The target was the DUF2922 domain-containing protein from Thermotogales.

Target sequence: MKRLTLVYRKLENGQMKTYRINIPEPVDNINVQELQQDMEYLKAINVVPDGFEPDEARVTETNIEVLINLIE

Starting minibinder sequence: SPDDAIRRFAAGQVAVKAEMKANPGKSYADVVKEIKTGGKSLLKEVAKKAPPALAKVALKIADGMSEKDFDWVVRILEEQAKQ

Computed backbone of the complex, before any changes:
Amino acid sequence: MKRLTLVYRKLENGQMKTYRINIPEPVDNINVQELQQDMEYLKAINVVPDGFEPDEARVTETNIEVLINLIE
Amino acid sequence: SPDDAIRRFAAGQVAVKAEMKANPGKSYADVVKEIKTGGKSLLKEVAKKAPPALAKVALKIADGMSEKDFDWVVRILEEQAKQ
């Protein structure tokens, strides 16, 4: 299962705050420049909380291989 | 693509924030649940409550959504509601 996470960050009162947007099942051929522009677009249209800046975008994939199953 | 999904999320987020502003007693999760039940037509109705420039953008994007696109947006909004 793949997930694309857009990460925005803000330094507030000496603490790093994080705002995440999780997009399930992203396409396999992500264009990084377009992705960066989309993160800026979300900020520009005020759908990201005030003061948060684009920081990171990552794809996470989780795979499970069952080697032993003793209680079926 | 991520560009299309992200812009569709933007339309959904505009709608949710507009409804929360119009109804301060509703949580983000409450509004997402209502939009899921009410479908794309409710998303569009709610988006009209946003500031005019944002409402126009959100409505244009919503008009271009298929039912599968809408279901995708709801999945993203539900994930946001957990955070």

All structures and binding effects described here were predicted by computation, and none was measured in an experiment.

The first trial put lysine in place of the binder's Arg7, which lay in helix 1 against target Tyr41. The mutation left predicted binding about as good as before, and the starting design was retained. Lysine only grazed Tyr41, suggesting that arginine's contact there had contributed little.

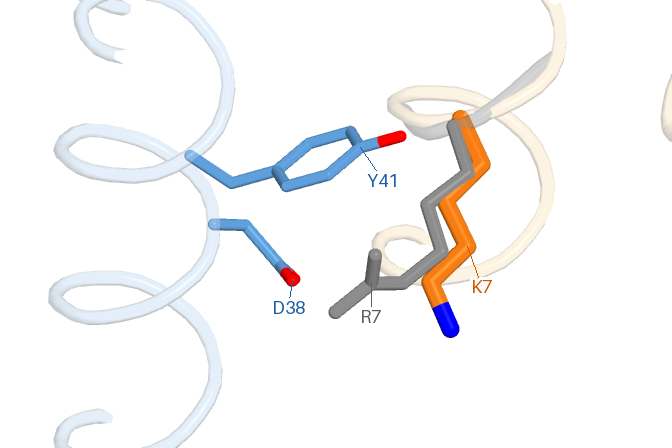
Lysine (orange) in place of Arg7 (gray), with target Asp38 and Tyr41 (blue). Dashes in these pictures mark polar contacts in a single prediction; the text follows the consensus of the predictions, so the two can differ.

Tyrosine was next tried in place of Ile76, a helix 5 residue resting on target Ile23. The change was judged destabilizing for predicted binding and was dropped. The variant could not be placed reliably on the target, so crowding by the larger ring remained only a possible explanation.

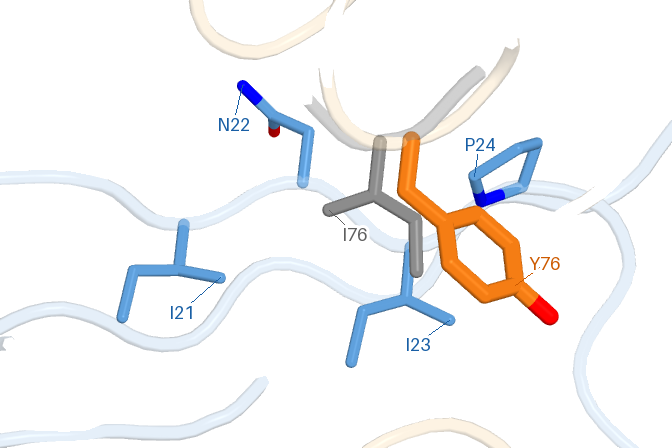
Tyrosine in place of Ile76, with target Ile21, Asn22, Ile23 and Pro24.

Methionine in place of Ala5 enlarged a helix 1 side chain that scarcely reached target Ile23. This variant was predicted to bind about as well as the best design so far and was not kept. Met5 settled against target Ile23 and Pro26, but binder Ile6 lost contact with target Ile23, as did binder Trp72 with target Glu25. Gains and losses may have cancelled.

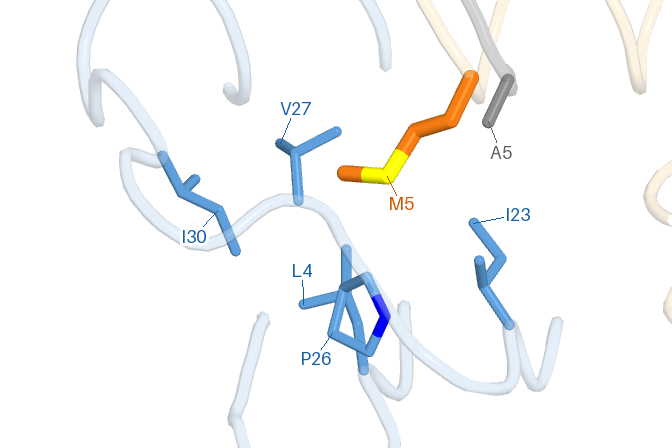
Methionine in place of Ala5, with target Ile23, Pro26 and Val27.

Another trial considered tryptophan in place of Leu54, which leaned from helix 4 onto target Ile45. It tended to leave modelled binding alone, and leucine stayed. The indole ring met both Ile45 and Asn46 of the target, so this site seemed to accept extra bulk without rewarding it.

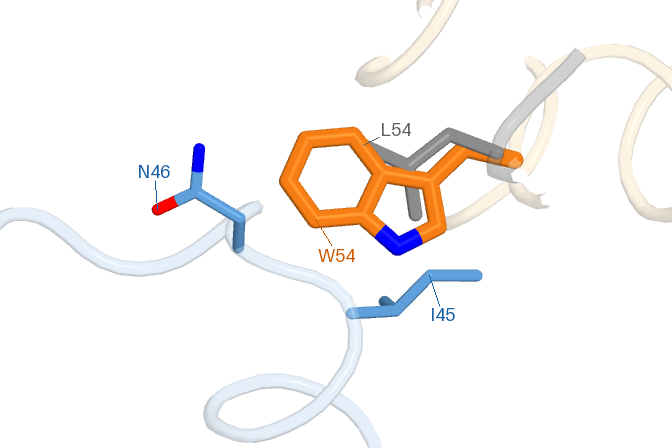
Tryptophan in place of Leu54, with target Ile45 and Asn46.

Aspartate in place of Gln80 altered a helix 5 residue that lay against target Ile21 and hydrogen-bonded to target Tyr19 and the Arg20 backbone. It left a weaker predicted binder, and glutamine was retained. No dependable binding geometry emerged. Aspartate, being shorter and lacking an amide donor, probably could not reproduce glutamine's hydrogen bonds.

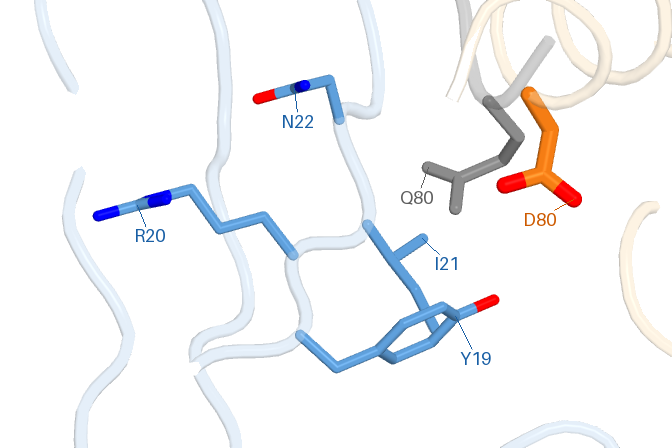
Aspartate in place of Gln80, with target Tyr19, Arg20 and Ile21.

Methionine was then introduced in place of both Ile6 and Leu54 of the binder. Ile6, in helix 1, nestled among target Leu6, Ile23, Asp38 and Leu42, while Leu54 touched target Ile45. The computed verdict on binding was unfavorable, and neither mutation was kept. The bound arrangement was uncertain. A flexible chain may have fitted the largely hydrophobic pocket less well than branched isoleucine, but neither mutation was tested alone.

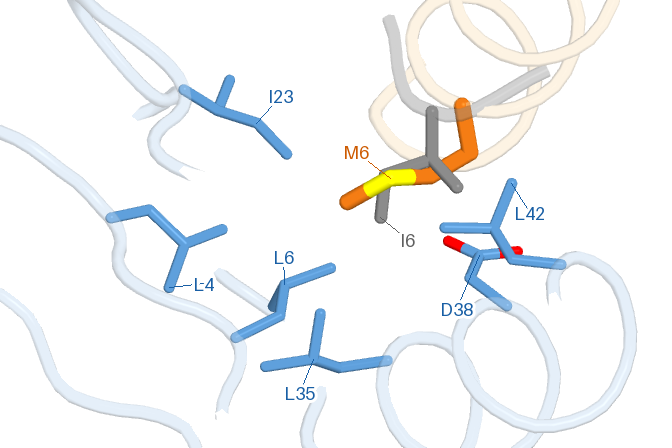
Methionine in place of binder Ile6, with target Leu6, Ile23, Asp38 and Leu42.

Arginine in place of Glu79 reversed a charge in helix 5, where glutamate made only glancing contact with target Arg3 and Asn22. The variant was predicted to be a far worse binder than the best design so far and was discarded. It yielded no trustworthy complex, although repulsion from target Arg3 offered a plausible cause.

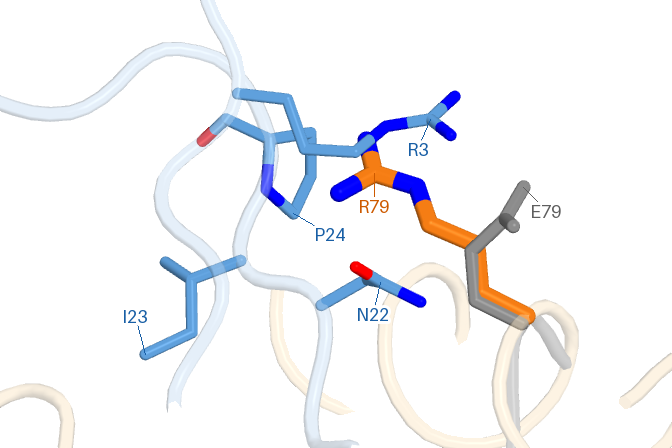
Arginine in place of Glu79, laid onto the earlier design's pose, with target Arg3 and Asn22.

The next trial paired valine in place of Pro2 with glutamine in place of Ala5, both in helix 1. Proline rested on target Val27 and Ile30, and alanine just brushed target Ile23. Together the mutations improved predicted binding, and both were carried forward. Val2 kept the contact with Ile30, while Gln5 lay against target Pro26 and hydrogen-bonded to the backbone of target Glu25 and Val27. Binder Trp72 shifted from target Glu25 to Ile23, and binder Ile6 lost touch with target Leu6. An amide suits the unpaired backbone groups of a loop and may have explained the gain, though this trial did not separate the two mutations.

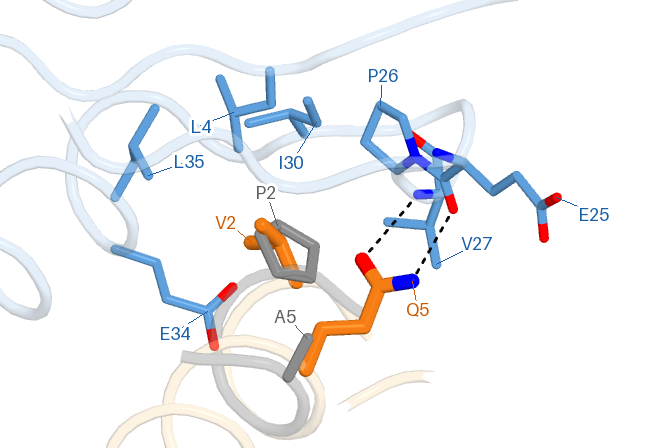
Valine in place of Pro2 and glutamine in place of Ala5, with target Glu25, Pro26, Val27 and Ile30.

Methionine was tried in place of Arg7, which by now only skimmed target Tyr41. This left a stronger predicted binder, which became the best design so far. Met7 lay against target Asp38 and Tyr41. Elsewhere, binder Glu79 gained a hydrogen bond to target Asn22, and binder Ile76 parted from target Ile23. An uncharged, hydrophobic chain probably suited the tyrosine ring better than arginine or lysine had.

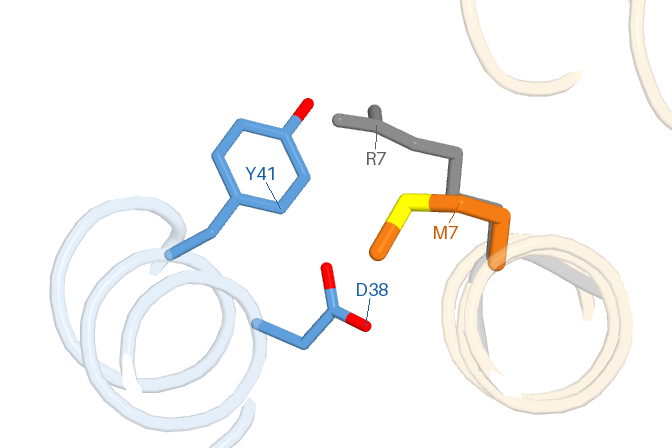
Methionine in place of Arg7, with target Asp38 and Tyr41.

Arginine in place of Lys17 preserved the charge of a helix 1 residue touching target Val47. The change was judged neutral for predicted binding, so lysine remained. Arg17 kept that contact and added a hydrogen bond to the backbone of target Asn46, a bond perhaps worth little more than those it would otherwise make with water.

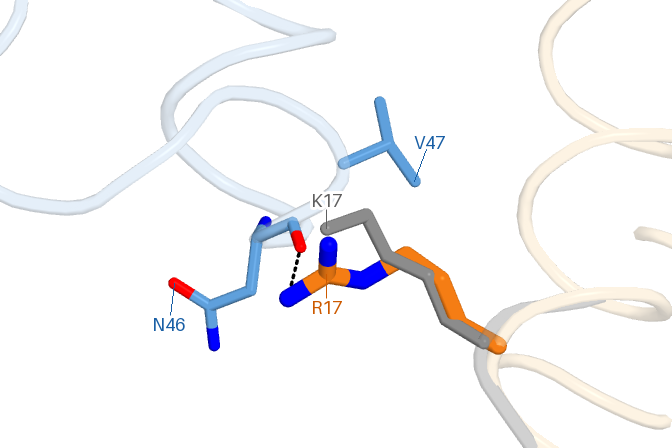
Arginine in place of Lys17, with target Asn46 and Val47.

Methionine in place of Gln5 revisited the binder residue that touched target Pro26 and bonded to the backbone on either side of it. The variant was computed to bind worse than the best design so far, and glutamine stayed. Met5 contacted target Ile23, Pro26 and Val27 but made neither hydrogen bond, and binder Glu79 lost its hold on target Asn22. Since methionine had earlier only matched alanine, this position appeared to reward hydrogen bonding more than size.

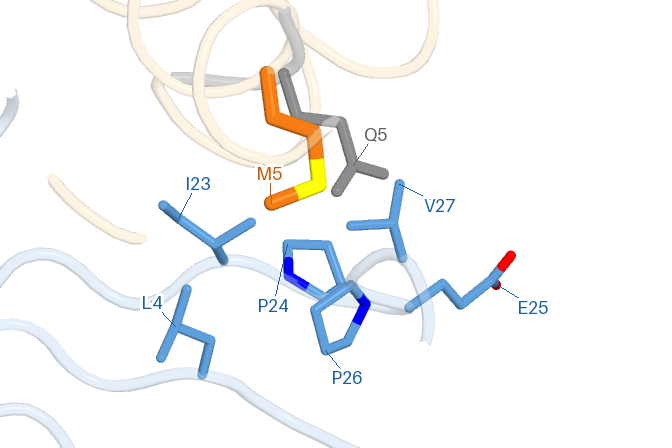
Methionine in place of Gln5, with target Ile23, Glu25, Pro26 and Val27.

A further trial considered serine in place of Asp3, whose carboxylate in helix 1 sat against the similarly charged target Asp38. The mutation improved modelled binding and was adopted. Ser3 hydrogen-bonded to Asp38, although binder Phe9 lost contact with target Leu42. The small hydroxyl had probably turned a repulsion into an attraction.

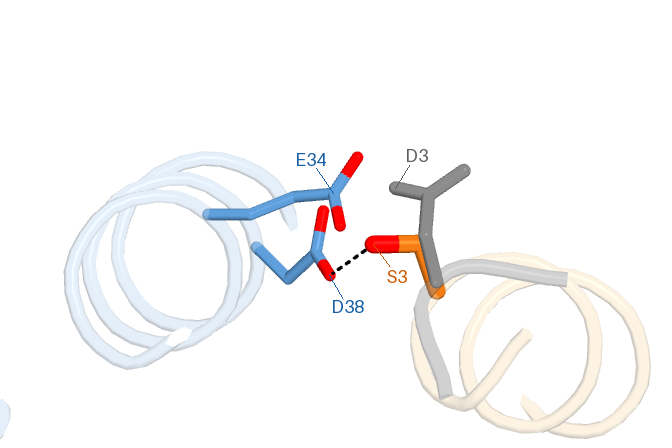
Serine in place of Asp3, with target Glu34 and Asp38.

Leucine went in place of Phe9, a helix 1 residue lying on target Ile21. It left the design a weaker predicted binder and was not kept. Leu9 hardly reached Ile21. Binder Gln13 also lost its hydrogen bond to the target's Val47 backbone, and binder Glu79 its salt bridge with target Arg3. The aromatic ring's reach seemed useful for meeting this target strand.

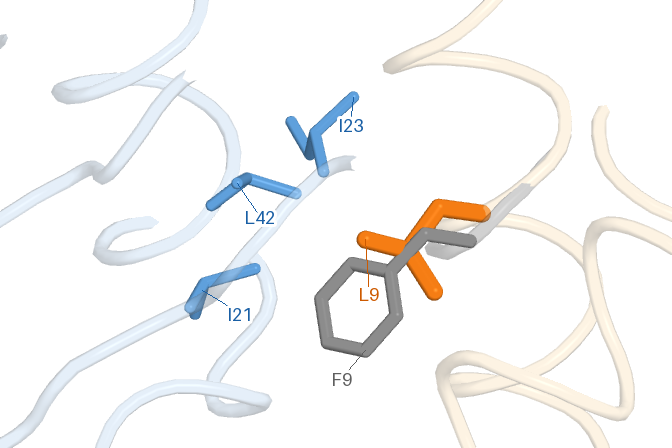
Leucine in place of Phe9, with target Ile21, Ile23 and Leu42.

Histidine in place of Val2 changed the binder residue resting on target Val27 and Ile30. The predicted effect on binding was destabilizing, and valine was retained. His2 touched target Ile30, Asn31 and Leu35 and hydrogen-bonded to the Asn31 backbone. These added contacts did not explain the decline, though losing Val27 or setting a polar ring among hydrophobic groups may have mattered.

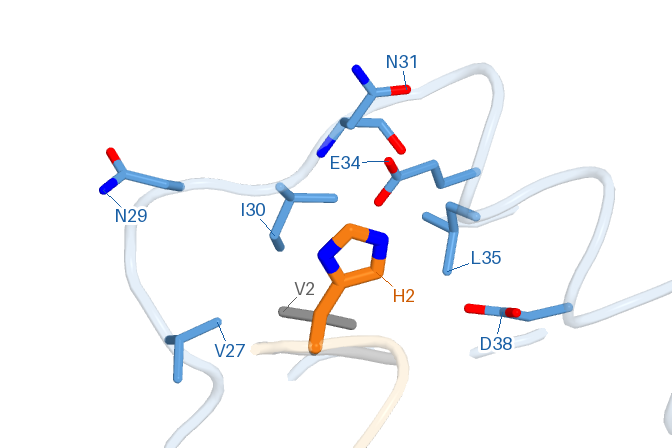
Histidine in place of Val2, with target Val27, Ile30, Asn31 and Leu35.

Tyrosine was tried in place of Ser3, the binder's hydrogen-bond partner for target Asp38. This variant was expected to bind worse than the best design so far and was set aside. Tyr3 merely grazed target Glu34 and Asp38, and binder Met7 lost contact with Asp38. The ring probably carried its hydroxyl too far out to make serine's bond.

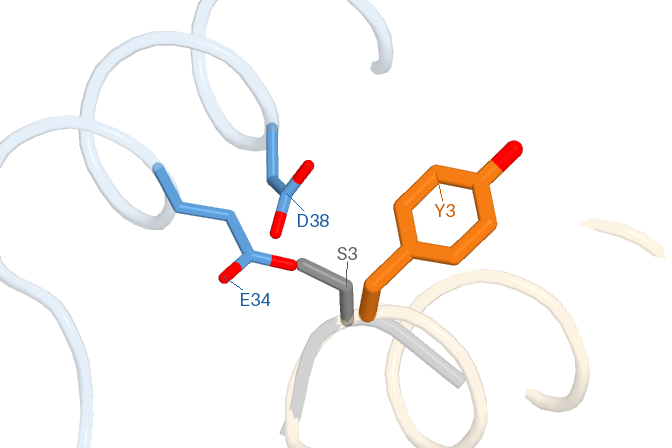
Tyrosine in place of Ser3, with target Glu34 and Asp38.

Aspartate in place of Phe9 was combined with leucine in place of Val57. Phenylalanine lay on target Ile21, while valine, in helix 4, only just reached target Tyr41. The pair worsened predicted binding, and neither was kept. Leu57 made fuller contact with Tyr41, Asp9 touched target Ile23 instead of Ile21, and binder Gln13 again lost its bond to the target's Val47 backbone. Losing the ring was a plausible cause, as with leucine at position 9, but the two effects were not separated.

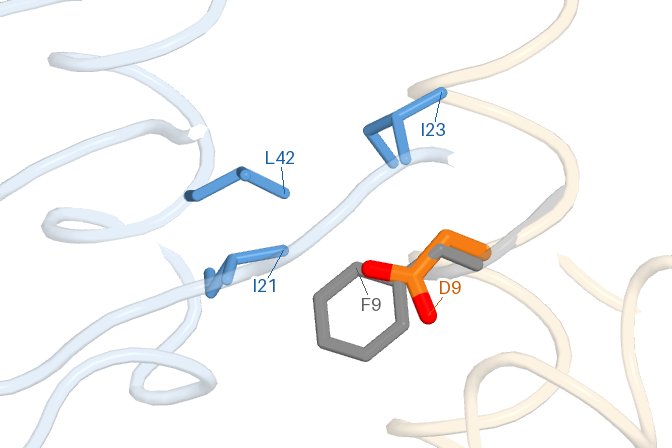
Aspartate in place of Phe9, with target Ile21, Ile23 and Leu42.

The best design overall carried valine in place of Pro2, serine in place of Asp3, glutamine in place of Ala5 and methionine in place of Arg7. It was predicted to bind far better than the starting design, through a confidently modelled interface.

Final sequence: SVSDQIMRFAAGQVAVKAEMKANPGKSYADVVKEIKTGGKSLLKEVAKKAPPALAKVALKIADGMSEKDFDWVVRILEEQAKQ

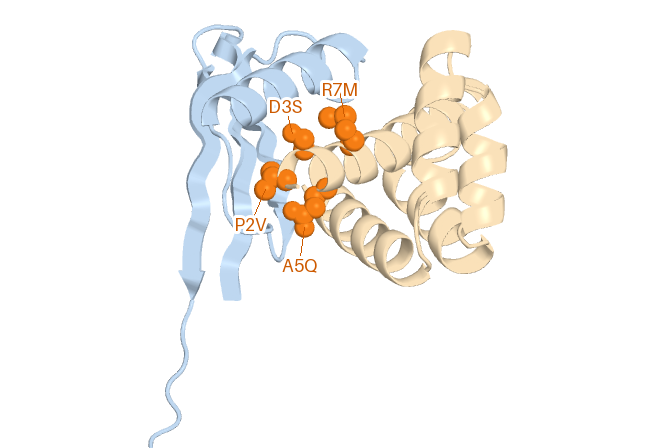
The final complex, with the target pale blue, the binder pale orange and the side chains that differ from the start as orange spheres.

The predictions favored a binder that engaged this target mainly through helices 1 and 5. In helix 1, they favored a small hydroxyl at position 3 for target Asp38, an amide at position 5 for the target backbone at Glu25 and Val27, an uncharged hydrophobic chain at position 7 for target Tyr41, and an aromatic ring at position 9 for target Ile21. Binder Val2 and Ile6 supplied compact nonpolar contacts, and binder Gln13 bonded to target Tyr19 and Val47. In helix 5, they favored keeping isoleucine at position 76, an acid at 79 near target Arg3 and glutamine at 80 beside target Tyr19. Binder Trp72 and Arg75, never varied, met the target from Ile23 to Glu25.

The predictions disfavored like charges facing target Arg3 or Asp38 and, on the binder, histidine at position 2, tyrosine at 3 or 76, and smaller side chains at 9 or 80. Added contacts alone were a poor guide, since larger residues at binder positions 17 and 54 touched more of the target without improving predicted binding.